Reshaping a nanobody around an exposed phenylalanine on an archaeal HNH endonuclease

The most distinctive feature of this site is a phenylalanine that a helix of the target holds out toward the binder. Aromatic and greasy, it sits among charged neighbors: an arginine and a lysine on the helices, and a pair of aspartates close by. Next to it, a tryptophan and several other nonpolar residues form a second greasy patch. The target is an HNH endonuclease from Archaea, and the binder is a nanobody. Everything described here is computed: the structures are models, and each verdict is a prediction model's judgment of the interface, not a laboratory measurement.

Target sequence: MSISLKQLEKAIKKSYCRESCHYKFLWDDKSLPDSAGHCRVVSLIVNDYFGGDILYSNVKGNPKWDHYWNRLDNGKEVDFTMDQFPKNVKFVKFKIISRKDVLSSKRTQKGYRILKKRLFKIL

Starting nanobody: QVQLQESGGGVVGPGGSLRLACAFSGRISGFTLLAWFRQTPGEERDFVAAIRTDTGKPSYGDFVEGRFTITRDNAKNTVNLQMNFLKPEDTADYYCAAMRFRGGILWYEYWGQGTQVTVSS

The predicted pose of the binder on its target:
């Protein structure tokens, strides 16, 4: 059974939780969308279902703010966590990053496991 | 620009208490979050506690389990971390940070030099 990008996006939005968020203080700030703090974990999940590349960049003018998203084999870019950013945000030139590098963080590993488990219940 | 200086680290036995202080010099009105992180060798910095500058509302990492309390003293221009019921796994370098977020994006961060906390029998 295949799942569409739209179906996956809807399921991911229902799956966010405090435990899957990269920093708990982002989740506790209810002025932020639930996607805040989830770009690493979501990029891994999109990669699980659709393959392709995981892309990595920084917000232009802020080299310490990381962002992760996807590029599918057909060249389409997918970014389900873009709503965490202001509309006029700009990024520097992206790099391709491996799953191993994204998963090098224990915090990301934990969030990925948690979000995958919750997502499985919904799909 | 802001400078941050941690103090209060040291050696304590299991079950003991320490109070960390972070003194700020310079302007902090543009920051949205004042926080404590900790780091052990070979690991990434881990979130301990934060306090919002607009509301004063705290947030804690899951491992804190009610043992730590973050408070802000505006008169002394400090952010303090009261750490109670310390365990050996709390052994780490503790860093304070001042951060500015805009729409979920970290725009600026300033870090102190760190203060070592060692919990040993």
């Amino acid at each position: 059974m295949s799942i569409s990008l739209k179906q996956l996006e809807k399921a991911i939005k229902k799956s966010y939780c405090r435990e899957s968020c990269h920093y708990k203080f982002l989740w506790d700030d209810k002025s932020l969308p639930d996607s805040a703090g989830h770009c690493r974990v979501v990029s891994l999940i999109v990669n699980d279902y659709f393959g392709g590349d995981i892309l990595y960049s920084n917000v232009k003018g802020n080299p310490k703010w990381d962002h992760y998203w996807n590029r599918l084999d057909n060249g389409k870019e997918v970014d389900f966590t873009m709503d965490q950013f202001p509309k006029n945000v700009k990024f520097v030139k992206f790099k391709i990053i491996s799953r191993k590098d994204v998963l090098s963080s224990k915090r990301t590993q934990k969030g990925y496991r948690i979000l995958k488990k919750r997502l499985f219940k919904i799909l | 620009q802001v400078q941050l200086q941690e103090s209060g680290g040291g050696v304590v036995g299991p079950g003991g208490s320490l109070r960390l202080a972070c003194a700020f010099s310079g302007r902090i009105s543009g920051f949205t979050l004042l926080a404590w992180f900790r780091q052990t060798p070979g690991e990434e910095r881990d979130f301990v506690a934060a306090i919002r500058t607009d509301t004063g509302k705290p947030s804690y990492g899951d491992f804190v389990e009610g043992r730590f309390t973050i408070t802000r003293d505006n008169a002394k221009n400090t952010v303090n971390l009261q750490m109670n019921f310390l365990k050996p796994e709390d052994t780490a370098d503790y860093y304070c940070a001042a951060m500015r977020f805009r729409g979920g994006i970290l725009w600026y961060e300033y870090w102190g030099q760190g203060t070592q906390v060692t919990v040993s029998s």

Both chains are numbered sequentially from their first residue, so the nanobody numbers do not follow an antibody scheme. The exposed phenylalanine is target Phe25, and the tryptophan is target Trp65. In the starting model, binder Leu33 (CDR1), Phe47 (framework) and Phe101 (CDR3) all rested against Phe25, while Ile105 and Leu106 in CDR3 covered Trp65. Around that core, binder Glu44 and Asp46 paired with target Arg107, and binder Asp62 paired with target Arg18.

The first variant was p.Arg52Phe, in CDR2. Arg52 had formed a salt bridge with target Asp29. The swap was predicted to be beneficial, and it became part of the current lead. Phe52 lay against target Phe25, Asp28 and Asp29, so aromatic contact with Phe25 may have more than repaid the lost charge pair.

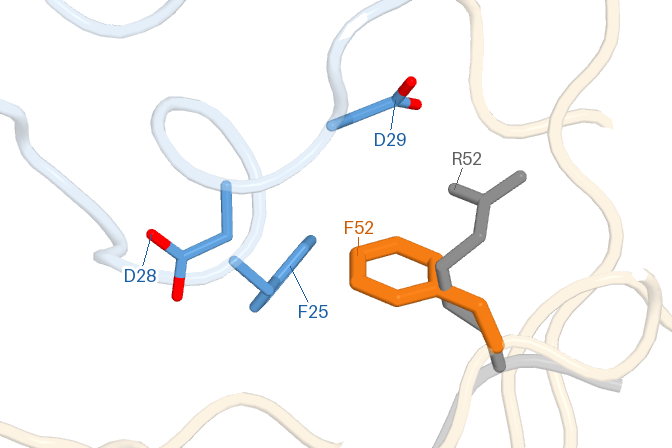
Close-up of p.Arg52Phe, with the old side chain in gray, the new one in orange and target residues Phe25, Asp28 and Asp29 in blue. Only one of the repeated predictions is pictured each time, with dashes for its possible hydrogen bonds; only those that persist from model to model count as bonds in the text.

Next came p.Ile105Gln, in CDR3. Ile105 had been buried against target Val59, Trp65, Phe85, Pro86 and Val89. The variant was a poorer predicted binder than the current lead, and Ile105 stayed. Gln105 kept only a slight contact with Trp65, and binder Phe101 and Leu106 also came away from that tryptophan. A polar side chain probably suits such a nonpolar patch badly.

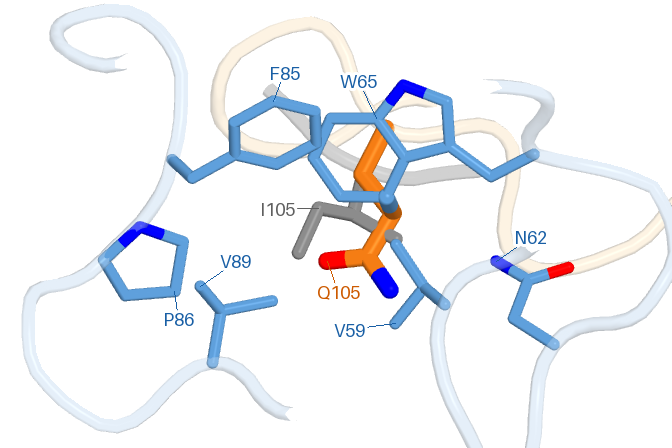
Close-up of p.Ile105Gln with target residues Val59, Asn62, Trp65, Phe85, Pro86 and Val89.

The following variant joined p.Phe52Asn + p.Phe101Leu. Phe52 had been lying on target Phe25, Asp28 and Asp29, and Phe101 on Phe25 and Trp65. Predicted binding was reduced, and neither swap was kept. Asn52 held no lasting contact, whereas Leu101 still met Phe25 and Trp65 and added Leu26. The contacts lost at position 52 are the more visible change, but the two effects were not separated.

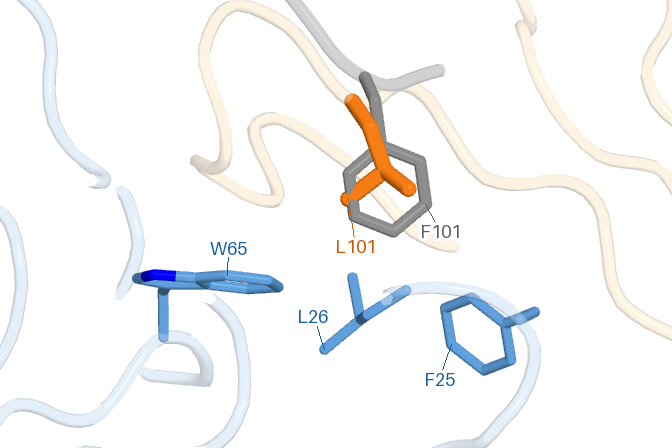
Close-up of p.Phe101Leu with target residues Phe25, Leu26 and Trp65.

The variant p.Arg102Val changed a CDR3 residue that had no lasting contact with the target. Predicted binding was essentially unchanged, so the current lead stayed as it was. Val102 only grazed target Pro86, which fits a position with little influence on the interface.

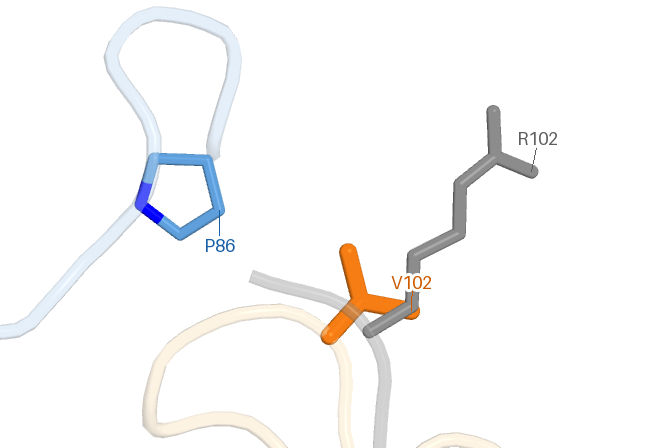
Close-up of p.Arg102Val with target residue Pro86.

Then p.Leu33Asp + p.Gly104Leu were tried together. Leu33, in CDR1, had rested on target Phe25, and Gly104, in CDR3, had lightly touched target Leu32, Trp65 and Gln84. The pair was predicted to be strongly deleterious and was dropped. The model no longer settled on a reliable way of docking, so there are no new contacts to read. A negative charge facing Phe25 and added bulk at 104 are both plausible causes, and this variant cannot tell them apart.

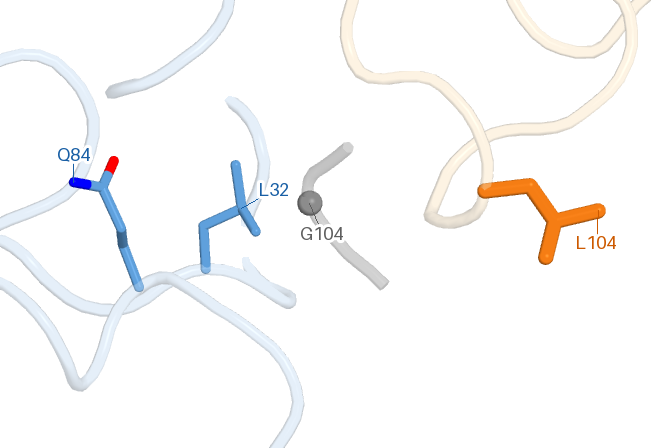
Close-up of p.Gly104Leu, laid onto the earlier design's pose, with target residues Leu32 and Gln84.

Two neighboring glycines were replaced in p.Gly103Thr + p.Gly104Met. Gly103 had brushed target Gln84, Phe85 and Pro86, and Gly104 had touched Leu32, Trp65 and Gln84. The modelled interaction became far weaker, and both glycines stayed. Again no dependable docked arrangement emerged. The likely reason is size, since both new side chains need room where the glycines had needed almost none.

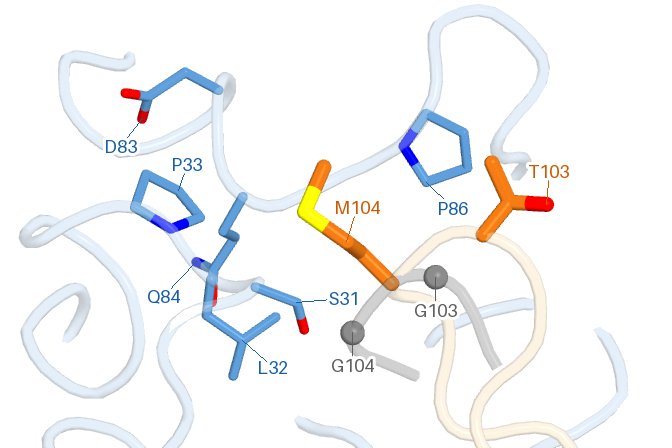
Close-up of p.Gly103Thr and p.Gly104Met with target residues Ser31, Leu32, Pro33, Asp83, Gln84 and Pro86.

Three CDR3 swaps came together in p.Phe101Trp + p.Arg102Val + p.Gly104Ala. Phe101 had covered target Phe25 and Trp65, Arg102 had no lasting contact, and Gly104 had made only light ones. This variant was a better predicted binder, and all three swaps went into the current lead. Trp101 reached target Tyr23, Phe25, Leu26 and Trp65. Ala104 sat against Ala36 and Gln84, and its backbone hydrogen-bonded to Trp65 and to the backbone of Gln84. Because Val102 alone had been neutral, the gain more likely came from the larger aromatic at 101, the small alanine at 104, or both.

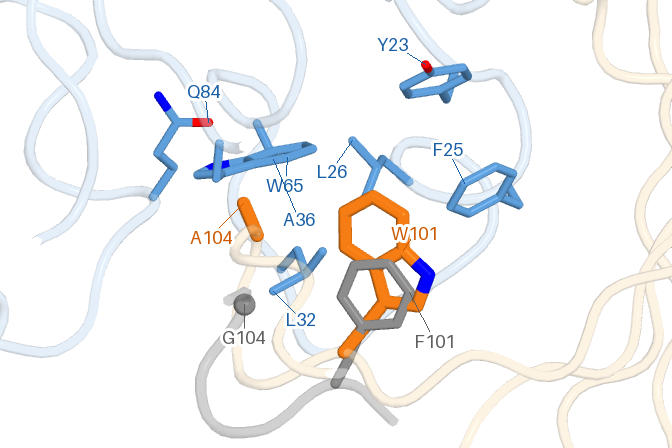
Close-up of p.Phe101Trp and p.Gly104Ala with target residues Tyr23, Phe25, Leu26, Leu32, Ala36, Trp65 and Gln84.

The variant p.Leu33Arg + p.Trp101Arg + p.Leu106Ala altered three residues of the greasy core. Leu33 had rested on target Phe25, Trp101 had spanned Tyr23, Phe25, Leu26 and Trp65, and Leu106 had covered Trp65 while its backbone hydrogen-bonded to Asn62. It was predicted to bind much worse, and the current lead was retained. The model gave no trustworthy pose. Losing nonpolar surface at three places at once is a reasonable explanation, though no single swap can be blamed.

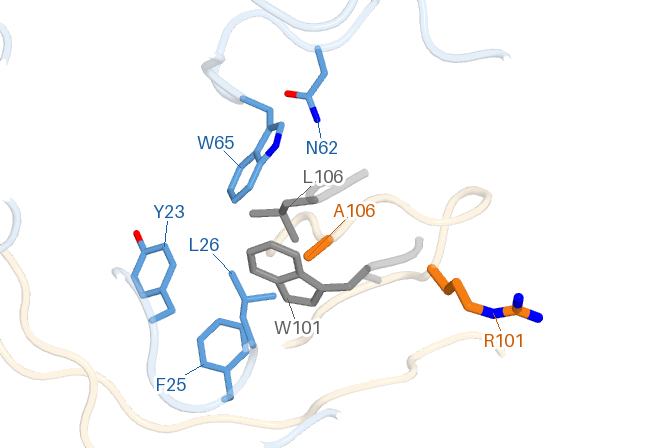
Close-up of p.Trp101Arg and p.Leu106Ala, laid onto the earlier design's pose, with target residues Tyr23, Phe25, Leu26, Asn62 and Trp65.

In p.Ala104Trp + p.Ile105Leu + p.Leu106Glu, the changes fell on consecutive CDR3 residues. Ala104 had been fitted against target Ala36 and Gln84, Ile105 against Val59, Trp65, Phe85 and Val89, and Leu106 against Trp65. Predicted binding dropped sharply, and none of the three was adopted. Trp104 now covered Trp65 and Pro86, Leu105 had no lasting contact, and Glu106 only grazed Asn62. Binder Trp101 also lost Tyr23, Leu26 and Trp65. The bulky Trp104 may have displaced its neighbors, but the swaps were not tested singly here.

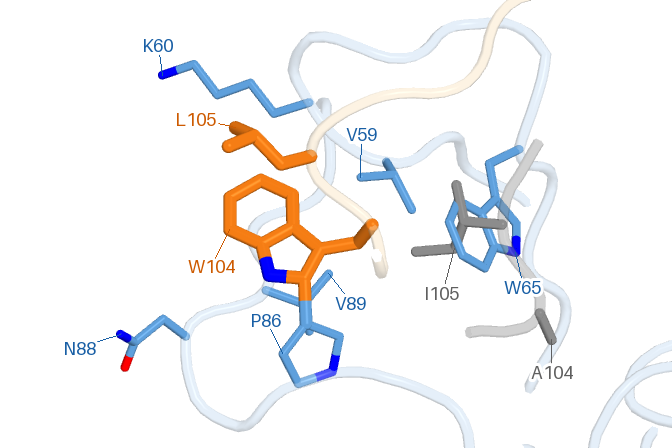
Close-up of p.Ala104Trp and p.Ile105Leu, with the old binder laid onto the new pose, and target residues Val59, Lys60, Trp65, Pro86, Asn88 and Val89.

The variant p.Leu33Ile + p.Met99Ile paired a CDR1 swap with one in CDR3. Leu33 had rested on target Phe25, and Met99 had made no lasting contact. The modelled interaction got stronger, and both swaps joined the current lead. Ile33 still met Phe25, and Ile99 still touched nothing on the target. Elsewhere, binder Ser59 gained a hydrogen bond to Arg18 and Trp101 one to Asp29, while Phe52 and Ser59 moved off Phe25. These mixed shifts do not clearly explain the improvement.

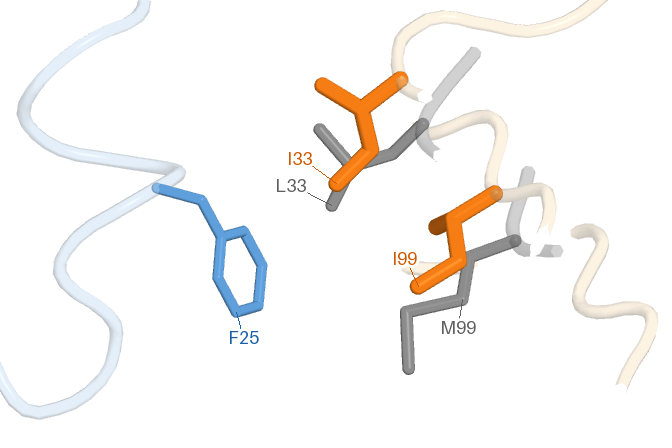
Close-up of p.Leu33Ile and p.Met99Ile with target residue Phe25.

Position 105 changed again in p.Ile105Phe. Ile105 had been held against target Val59, Trp65 and Phe85. The swap was predicted to be highly deleterious, and isoleucine remained. Phe105 shifted to Pro86, and its backbone hydrogen-bonded to Asn62. Binder Ala104 lost both Ala36 and its backbone hydrogen bond to Trp65. Phenylalanine is nonpolar too, so its larger size is the likelier problem.

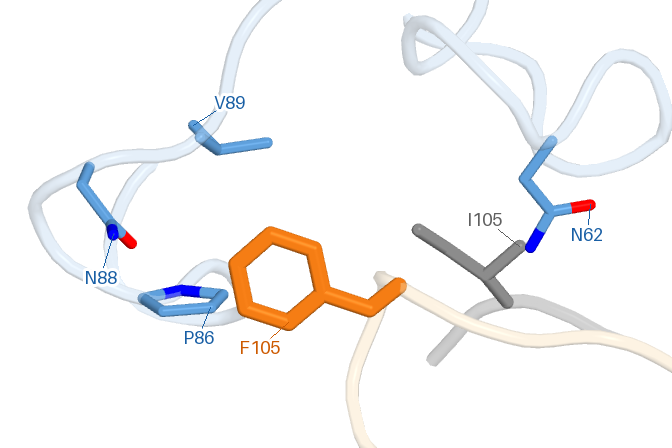
Close-up of p.Ile105Phe, with the old binder laid onto the new pose, and target residues Asn62, Pro86, Asn88 and Val89.

The variant p.Thr32Lys + p.Gly103Ile + p.Ile105Leu touched CDR1 and CDR3. Thr32 had no lasting contact, Gly103 had lightly brushed target Leu32, Gln84 and Pro86, and Ile105 had rested on Val59, Trp65 and Phe85. It was a much poorer predicted binder, so all three original residues stayed. Lys32 did gain a salt bridge with Asp29 and a hydrogen bond to Ser31. However, the whole pose shifted, Ile103 held nothing, Leu105 only skimmed Trp65 and Pro86, and binder Trp101 left Phe25 and Leu26. One new charge pair apparently could not make up for that disrupted nonpolar contact.

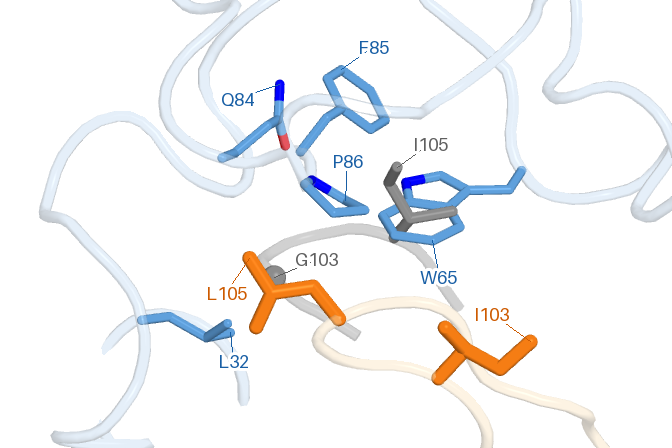
Close-up of p.Gly103Ile and p.Ile105Leu, with the old binder laid onto the new pose, and target residues Leu32, Trp65, Gln84, Phe85 and Pro86.

Larger side chains were introduced in p.Ala104Leu + p.Leu106Phe. Ala104 had sat against target Ala36 and Gln84, with backbone hydrogen bonds to Trp65 and Gln84. Leu106 had covered Phe25 and Trp65, with its backbone bonded to Asn62. Predicted binding was greatly reduced, and the current lead did not change. Leu104 reached Gln84, Phe85 and Pro86 but lost those backbone bonds, while Phe106 only grazed Asn62. Excess bulk is the probable cause, at one position or both.

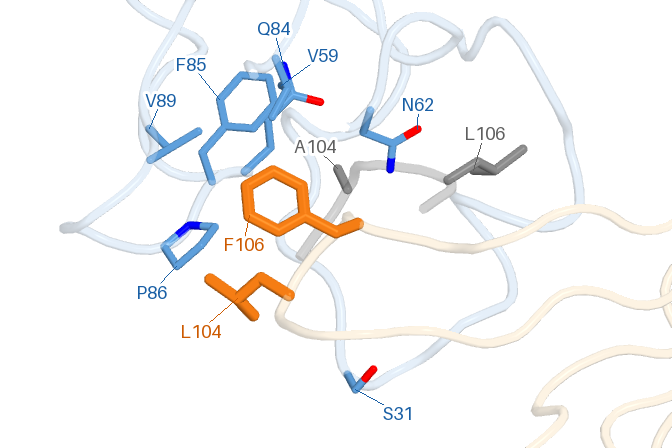
Close-up of p.Ala104Leu and p.Leu106Phe, with the old binder laid onto the new pose, and target residues Ser31, Val59, Asn62, Gln84, Phe85, Pro86 and Val89.

The CDR2 position was revisited in p.Phe52Val. Phe52 had been lying against target Asp28 and Asp29. The variant was predicted to bind far worse, and phenylalanine was kept. Val52 merely brushed Asp28, and the pose shifted. Binder Glu44 lost its salt bridge with Arg107 and its hydrogen bond to Ser105. The smaller valine probably offers too little surface here.

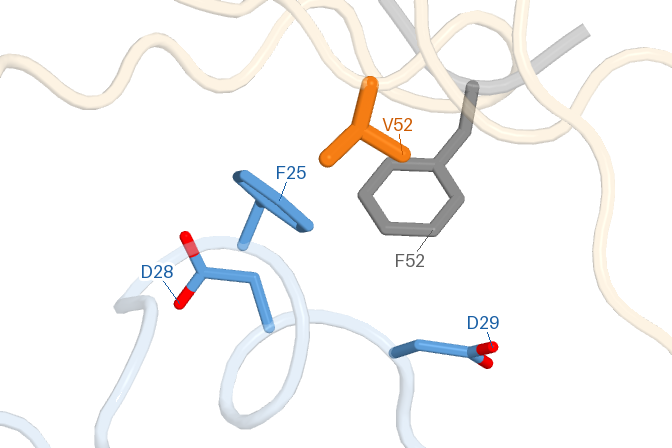
Close-up of p.Phe52Val with target residues Phe25, Asp28 and Asp29.

Gly103 was changed alone in p.Gly103His. The glycine had lightly brushed target Leu32, Gln84 and Pro86. The swap was predicted to be severely deleterious, and glycine stayed. The model found no docking arrangement it could support, plausibly because histidine is too large for this spot.

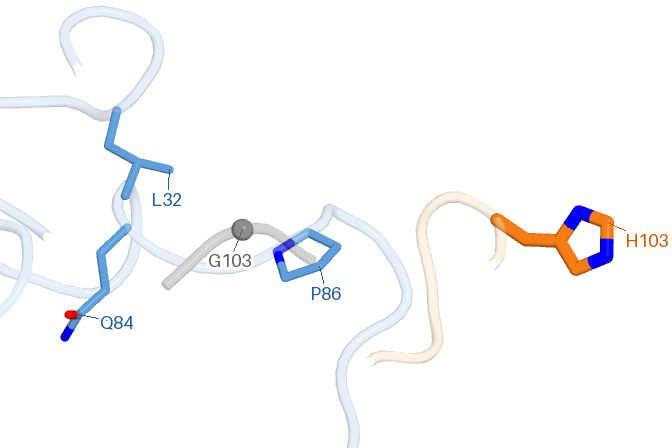
Close-up of p.Gly103His, laid onto the earlier design's pose, with target residues Leu32, Gln84 and Pro86.

The variant p.Trp101Lys + p.Ile105Trp + p.Leu106Ile again altered three CDR3 contacts. Trp101 had covered target Phe25, Leu26, Asp29 and Leu32 and hydrogen-bonded to Asp29. Ile105 had met Val59, Trp65 and Phe85, and Leu106 had met Phe25 and Trp65. The modelled interaction became much weaker, and nothing was carried forward. Lys101 kept only a hydrogen bond to Ser31, Trp105 moved to Pro86 and Asn88, Ile106 had no lasting contact, and the pose shifted. Loss of the aromatic at 101 may have contributed, but the swaps cannot be separated.

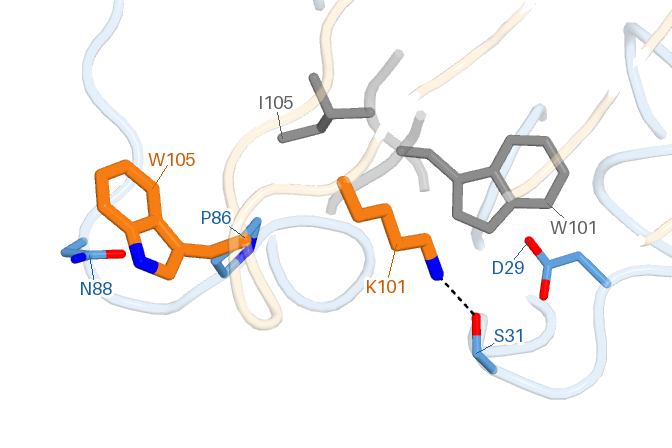
Close-up of p.Trp101Lys and p.Ile105Trp, with the old binder laid onto the new pose, and target residues Asp29, Ser31, Pro86 and Asn88.

In p.Leu106Trp, the CDR3 leucine that had covered target Phe25 and Trp65 was replaced alone. This was a poorer predicted binder, and Leu106 stayed. Trp106 actually gained Tyr23 while keeping Phe25, Trp65 and the backbone hydrogen bond to Asn62. But binder Trp107 lost Val59, Gly61 and Asn62, perhaps because the larger side chain crowded it out.

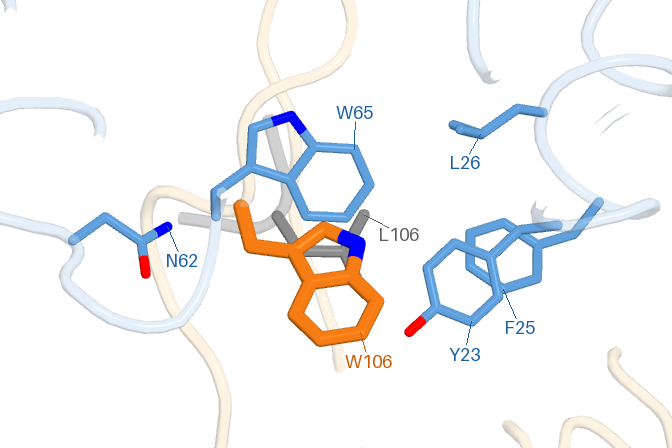
Close-up of p.Leu106Trp with target residues Tyr23, Phe25, Leu26, Asn62 and Trp65.

The best design overall was therefore the one that took in p.Leu33Ile + p.Met99Ile on top of p.Arg52Phe, p.Phe101Trp, p.Arg102Val and p.Gly104Ala. It was a far better predicted binder than the starting nanobody, with a confidently modelled interface.

Final nanobody: QVQLQESGGGVVGPGGSLRLACAFSGRISGFTILAWFRQTPGEERDFVAAIFTDTGKPSYGDFVEGRFTITRDNAKNTVNLQMNFLKPEDTADYYCAAIRWVGAILWYEYWGQGTQVTVSS

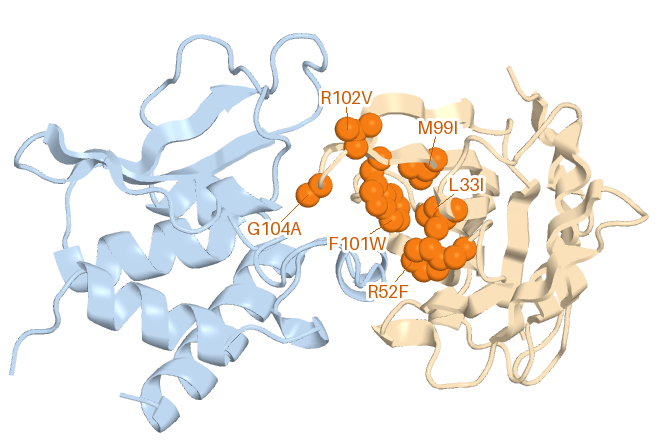
The whole final complex, with the target in pale blue, the binder in pale orange and the side chains that differ from the start as orange spheres.

The predictions favor a binder that lays nonpolar and aromatic side chains over target Phe25 and Trp65. At binder position 101 they favor a large aromatic, and tryptophan did well, although it was only tested alongside other swaps. Position 52 favors phenylalanine; valine alone was much worse. Position 105 wants isoleucine: glutamine was too polar and phenylalanine probably too big, while leucine and tryptophan failed only in combinations. Leucine is the best choice seen at 106, where even tryptophan, with more contacts of its own, fell short. Position 33 accepts leucine or isoleucine, and the variants that put a charge there fared badly.

Where CDR3 passes target Leu32 and Gln84, small residues are favored: glycine at 103, and glycine or alanine at 104. Every larger side chain tried at either position came with a steep predicted loss, though only histidine at 103 was tested alone. Position 102 appears tolerant, and the contribution of isoleucine at 99 remains unresolved. The acidic framework residues Glu44, Asp46 and Asp62, which face target Arg107, Arg18 and Lys24, were never varied; their charges suit those partners, so keeping them is sensible. What the predictions advise against is bulk at 103 and 104, polar replacements in the greasy core, and giving up that core for a single new charge pair.